Side-chain swaps in a nanobody against a GOLD domain protein

The target is a GOLD domain-containing protein from Hymenobacter. Its binding site spans strands and adjoining loops, and offers a mixture of hydrophobic side chains, polar groups and a positively charged arginine.

Target sequence: MNILLFAAFALGLTSCLSTSPDTCQSTALTPVLSATGPKTIAVNQPATFTLSYEIQNGCGTFAGLQEQANTDTRLVGVNIKYDGCNCPQTVTPAQTTYTFQPTTAGTYYVRFVGSTGYLIDTLVAK

Starting nanobody sequence: DVQLVESGGGLVQAGGSLRLSCAASGFTPSFFLDYWGRQAPGKGREWVSDIDLINGEIYYASSVKGRFTISRDNAKNTLYLQMNNLKPEDTALYYCVKIYLRGGLLFLVWGQGTQVTVSS

Co-folded model of the target and the binder:
Amino acid sequence: MNILLFAAFALGLTSCLSTSPDTCQSTALTPVLSATGPKTIAVNQPATFTLSYEIQNGCGTFAGLQEQANTDTRLVGVNIKYDGCNCPQTVTPAQTTYTFQPTTAGTYYVRFVGSTGYLIDTLVAK
Amino acid sequence: DVQLVESGGGLVQAGGSLRLSCAASGFTPSFFLDYWGRQAPGKGREWVSDIDLINGEIYYASSVKGRFTISRDNAKNTLYLQMNNLKPEDTALYYCVKIYLRGGLLFLVWGQGTQVTVSS
């Protein structure tokens, strides 16, 4: 049993999970159409935003959020996994929530990736 | 089909400067949002700066504002990050992300990153 042989077998399985030319699978962000949530929040309390989006065909399912952050900014996108080669061409509206908890007082900018740039919600934590 | 390759990282003393580049190769769609992120050892990914290519708006993380400058060469499809007055806290793997819209979906293209190490 050799690490290289075991790693080669694992890499073969891993390549099927990332991108495969023989499968009809893809993951992409869907634009956030609206984002509603609090304008103010107490420090150390969770702020919850409700995001509206669309799944572009019948093969799509919600696949979690993509977040990038720094001290005062959160970049948030909605992931959809499309799995299937022959998909009903039905656009389905959907919602999810995004929550984060400010630990310091200040102004936070929650930026949701939309179809023409960001939807920006400003949150004051005090 | 689209690949992003970062360059310009390296070892630099505190107070120094580096210029990072992110070149797109292969079929290059019309990107509408370009950004730089970084990941310090043992930490999560952190957004650094971005440029909205539709309206030209530029944003910076507060920790780099005034020291870093994002720019783009439209003819070369190349994104830049000029980093001045570098601090040890800026040590990280820097990566670019480009976003384009196709068929109502947003596609992210990620680079592998370039290492920046700032010695005290």

All structures and outcomes here are computed predictions, and real binding may differ. Residues are numbered sequentially along each chain, without an antibody numbering scheme, and belong to the binder unless assigned to the target. Each mutant is made from and compared with the parent, the best design so far.

With L105F+L106E, in the CDR3 loop, the nanobody is predicted to bind far less tightly. In the parent, L105 rests against target A28, Q56 and Y82, while L106 contacts target L29, P31 and V113 and forms a backbone hydrogen bond with that L29. The mutant cannot be placed reliably. A charge in this hydrophobic patch is a plausible cause, although the swaps are not separated.

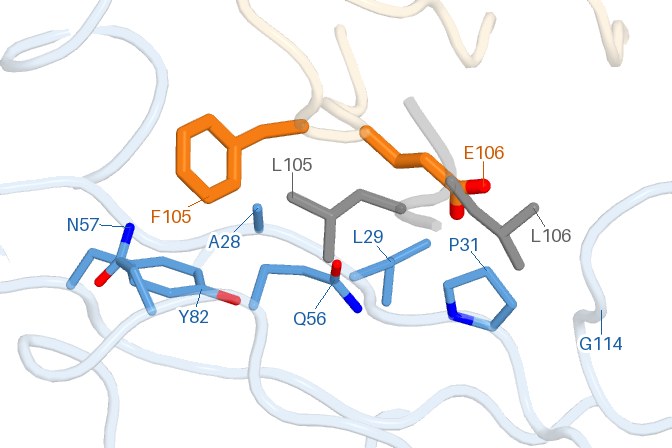
L105F+L106E, with old side chains in gray, new ones in orange and target residues, including A28, L29, P31 and Y82, in blue. In every panel, a dashed line is a polar contact in that particular model; a bond that most other predictions lack is treated as absent in the text.

The predicted effect of F107Y is neutral. F107 touches target A28, whereas tyrosine makes no lasting contact, suggesting that this interaction contributes little. The parent stays.

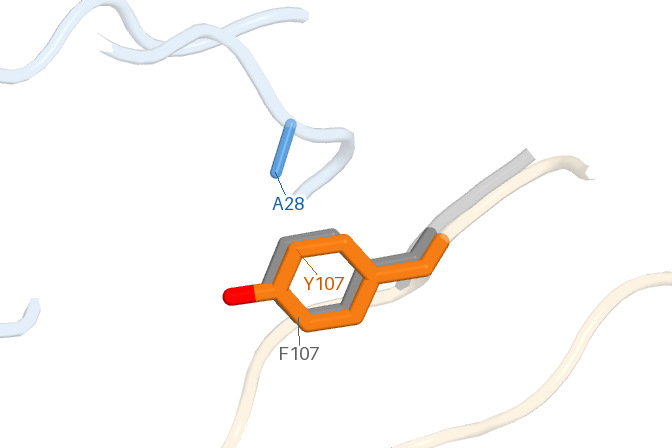
F107Y beside target A28.

For L105G+L106A, the computed verdict is an impaired binder. Most of the nonpolar surface that the leucines present to target A28, L29, P31 and Y82 disappears, and no dependable binding arrangement emerges. This patch probably needs bulk at one or both positions.

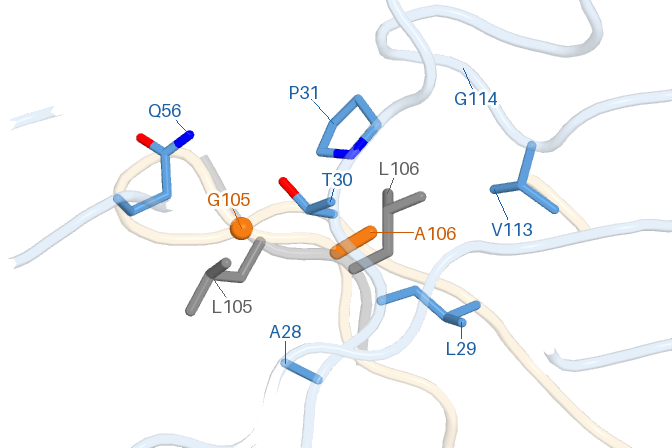
L105G+L106A with target A28, L29, P31, Q56 and V113.

After L33M, in CDR1, binding is expected to be about as tight as before. Methionine lies against target Y118 as leucine does, consistent with their similar size and hydrophobicity. The swap is not kept.

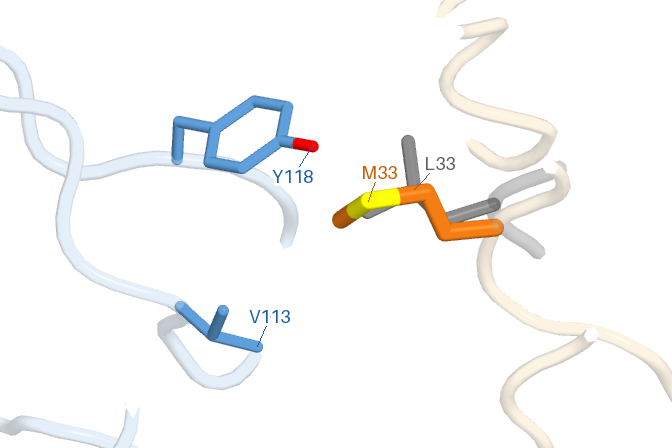
L33M near target V113 and Y118.

The modelled effect of G103L+G104T is neutral. Both glycines only graze the target. T104 gains a hydrogen bond to target Q56 and L103 finds no steady partner. A new bond thus need not bring a net gain, and the glycines remain.

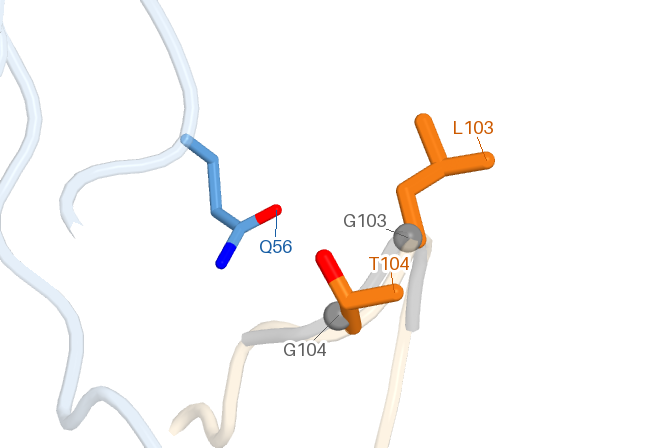
G103L+G104T beside target Q56.

D50S+G103D is predicted to give a severely impaired binder. In CDR2, the parent's D50 forms a salt bridge with target R111 and a hydrogen bond with target Y118; the mutant's placement is uncertain. Losing the charge pair is a likely cause, though the new acid at position 103 may contribute.

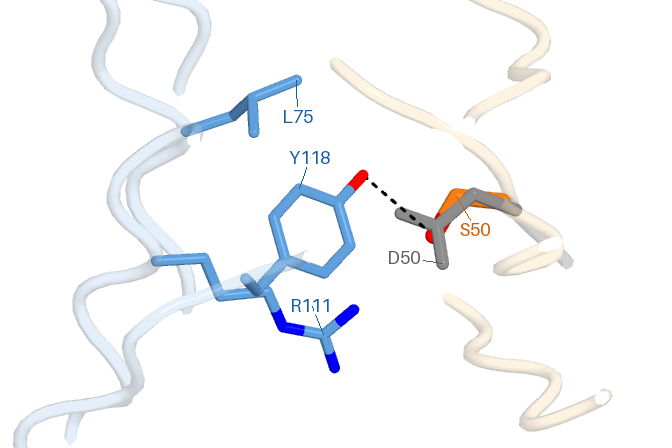
D50S with target L75, R111 and Y118.

Following L33W+D50I, the nanobody is expected to bind far more weakly. Isoleucine cannot form a salt bridge with target R111, and tryptophan may crowd target Y118 where leucine fits. Without a trustworthy model of this complex, both explanations are tentative.

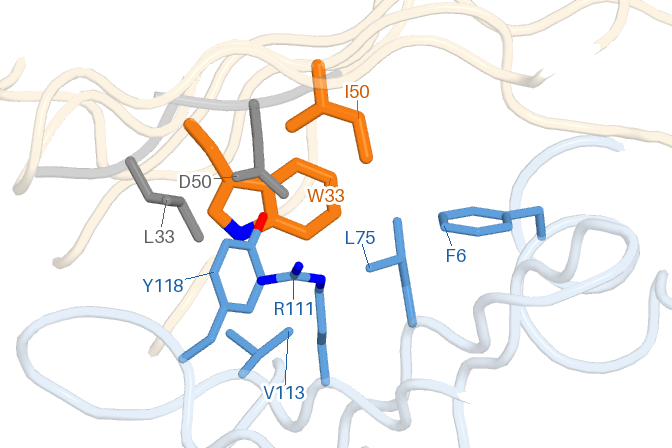
L33W+D50I with target L75, R111, V113 and Y118.

The computed effect of D50Y+D52Y is strongly detrimental. Large rings replace both the partner of target R111 and an aspartate that skims target T116 and G117. The binder has no well-defined position, and lost charge, added bulk or both could be responsible.

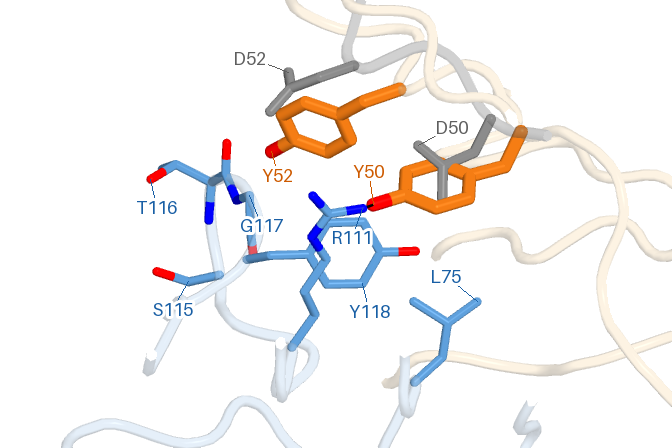
D50Y+D52Y with target R111, T116, G117 and Y118.

For D52N, the predicted verdict is an improved binder. Where aspartate merely brushes the target loop, asparagine hydrogen-bonds to the backbone of target T116. The two side chains have nearly the same shape, but an amide can donate a hydrogen bond and a carboxylate cannot, which probably explains the gain. Although F107 loses its contact with target A28, this mutant becomes the parent.

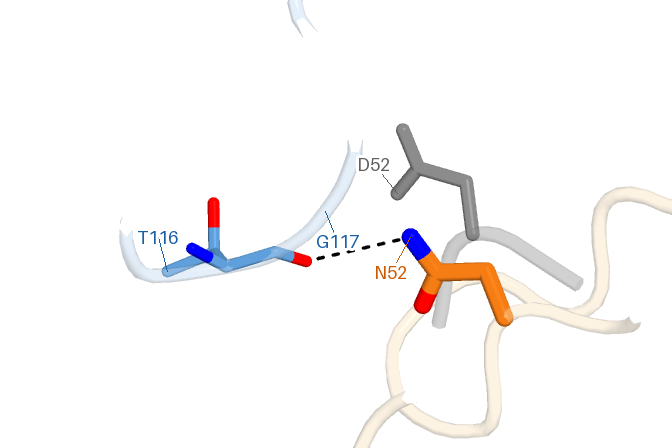
D52N beside target T116 and G117.

With L33Y, binding is predicted to weaken. Tyrosine keeps leucine's contacts with target G117 and Y118, hydrogen-bonds to their backbone and reaches target V113. However, neighbouring F32 loses its hold on target T116 and G117. The larger ring may gain its contacts at the expense of the loop's overall fit, and leucine stays.

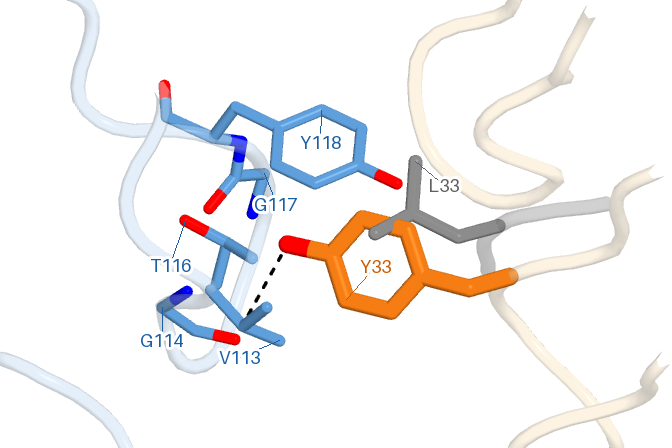
L33Y with target V113, T116, G117 and Y118.

The expected effect of F32H is neutral. Phenylalanine lies along target S115, T116 and G117, while histidine instead hydrogen-bonds to the backbone of target S115. The trade appears even, and the parent is retained.

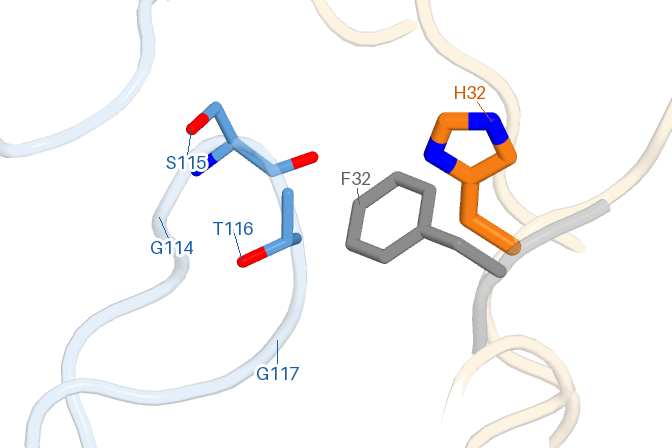
F32H beside target S115, T116 and G117.

E57D+L101R is modelled as an improved binder. Neither acid at position 57 engages the target steadily. L101 leans on target P31 and S115, whereas R101, with its long reach and several donor groups, hydrogen-bonds to the backbone of target S115. Nearby, L105 gains contact with target T30, and F107 with target A28. Arginine is the likelier contributor, but it is not tested alone, and both swaps pass into the new parent.

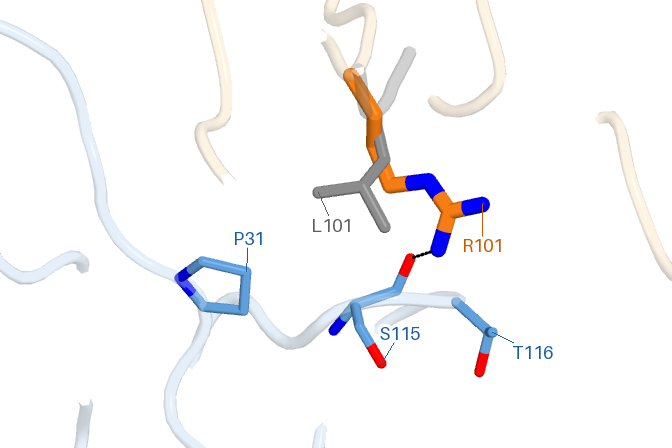
L101R with target P31, S115 and T116.

After L33S+F107M, the nanobody is expected to bind less tightly. Serine hydrogen-bonds to target Y118 but gives up leucine's contact with target G117, and methionine scarcely reaches target A28. D50 also loses its bond to target Y118, and framework residue W47 comes away from target L75. Poorer packing from either swap could explain the decline, and neither is kept.

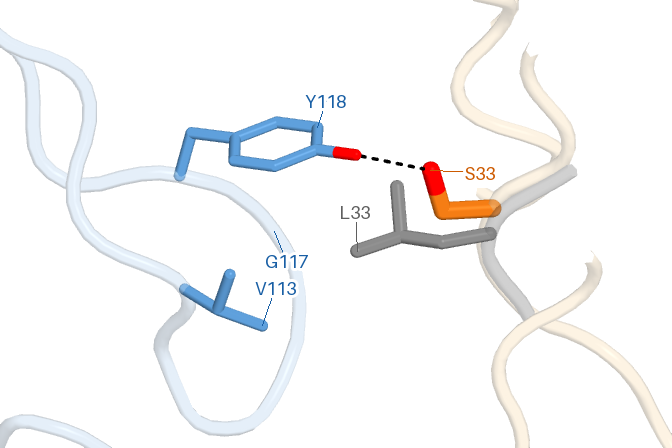
L33S with target V113, G117 and Y118.

The predicted effect of R101Y is detrimental. Tyrosine rests on target P31 and S115, much as leucine did, and the hydrogen bond to the target backbone disappears. This supports the inference that arginine's polar contact is worth more here than packing alone, and R101 stays.

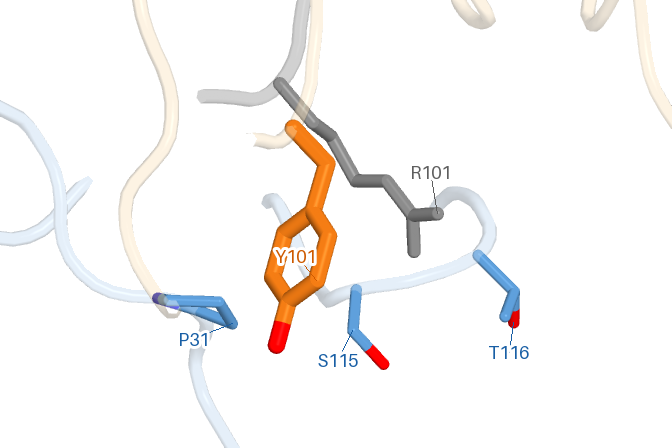
R101Y with target P31, S115 and T116.

For L33S+Y59T, the computed verdict is an impaired binder. Y59 spans target R111 and I120; the shorter threonine hydrogen-bonds to the arginine but no longer reaches the isoleucine. S33 again bonds to target Y118, while D50 loses contact with that residue and W47 with target L75. The new polar bonds apparently fail to repay these losses, and the parent stands.

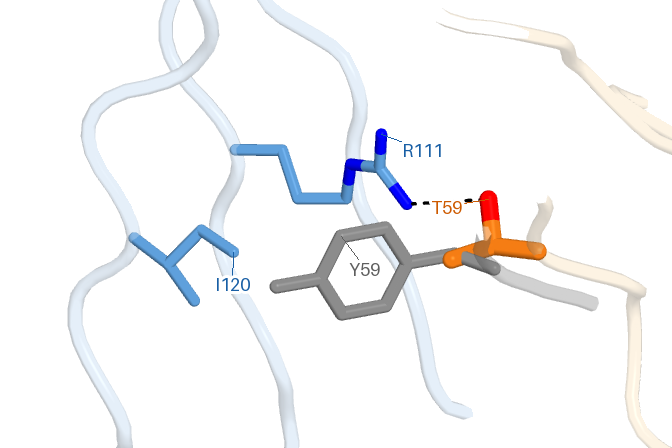
Y59T beside target R111 and I120.

Following L33M+D50Y, weaker binding is predicted. M33 preserves leucine's contacts. Y50 sits against target L75 and Y118, but offers target R111 only a hydrogen bond in place of a salt bridge, and Y59 loses target I120. Since L33M alone is neutral in an earlier parent, D50Y is probably responsible. The pair is dropped.

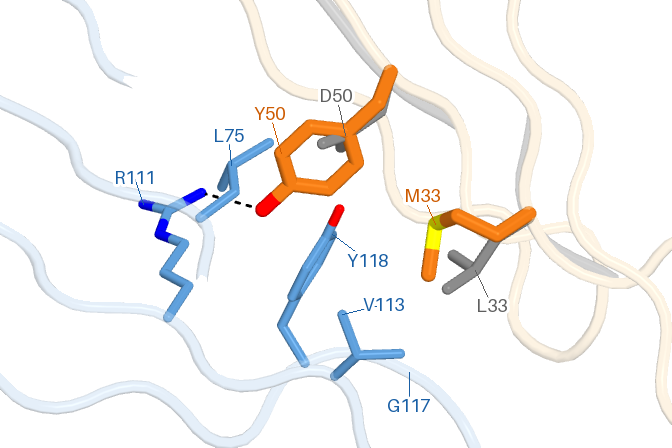
L33M+D50Y with target L75, R111, G117 and Y118.

The modelled effect of Y35H+L105F is favorable. Y35 makes only glancing contact with target Q66, Q68 and Y118, whereas the smaller histidine nestles against that tyrosine and hydrogen-bonds to it. D50 lets go of target Y118 but keeps its salt bridge. F105 covers target A28, Q56 and Y82 as leucine does, though no longer target T30. Both swaps are kept, and neither can take sole credit. The tolerance of F105 here suggests that L106E is the main liability in L105F+L106E.

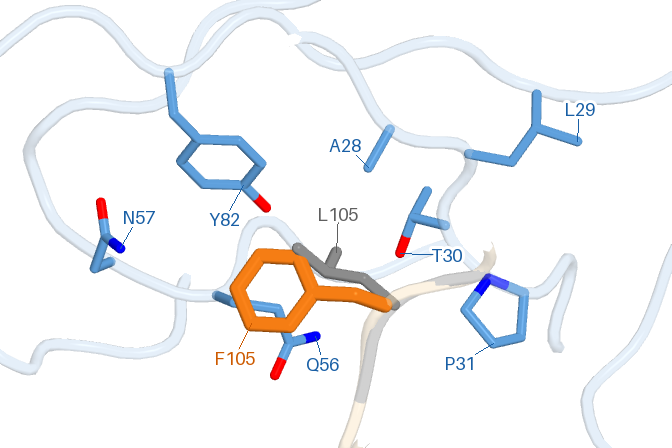
L105F with target A28, T30, Q56 and Y82.

The best design therefore carries Y35H+D52N+E57D+L101R+L105F. It is predicted to bind far better than the starting nanobody, and its interface is modelled with confidence.

Final sequence: DVQLVESGGGLVQAGGSLRLSCAASGFTPSFFLDHWGRQAPGKGREWVSDINLINGDIYYASSVKGRFTISRDNAKNTLYLQMNNLKPEDTALYYCVKIYRRGGFLFLVWGQGTQVTVSS

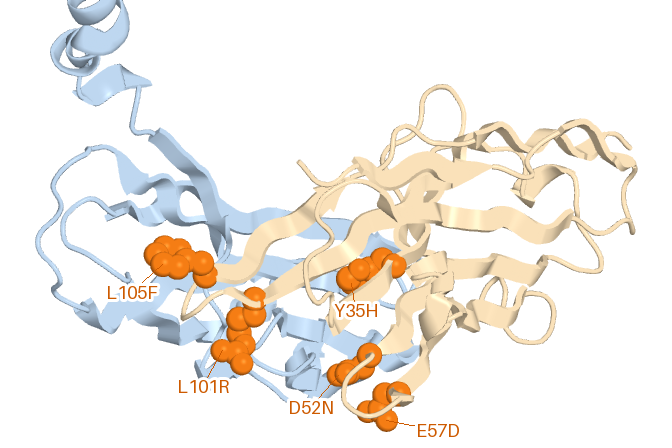
The whole final complex, with the target in pale blue, the binder in pale orange and side chains that differ from the start as orange spheres.

Against this target, the predictions favor an aspartate at binder position 50 to pair with target R111, together with substantial hydrophobic side chains in CDR3: leucine at 106 against target L29, P31 and V113, and phenylalanine or leucine at 105 against target A28, Q56 and Y82. The backbone of target S115 and T116 appears best served by hydrogen-bond donors, arginine at 101 and asparagine at 52. Target Y118 suits a medium-sized nonpolar residue at 33 and, in the best design, histidine at 35. Y59 covers target R111 and I120, while framework residues E46, W47 and Y95, never varied here, engage the target between Q68 and L75. Positions 32, 103, 104 and 107 accept some change without predicted gain.

The predictions argue against removing the charge at 50, placing an acid at 106, shrinking 105 and 106 together, or putting tyrosine at 101. They also disfavor a large aromatic residue at 33, and probably serine there too. An added hydrogen bond seems most useful when the main hydrophobic contacts and the salt bridge remain intact.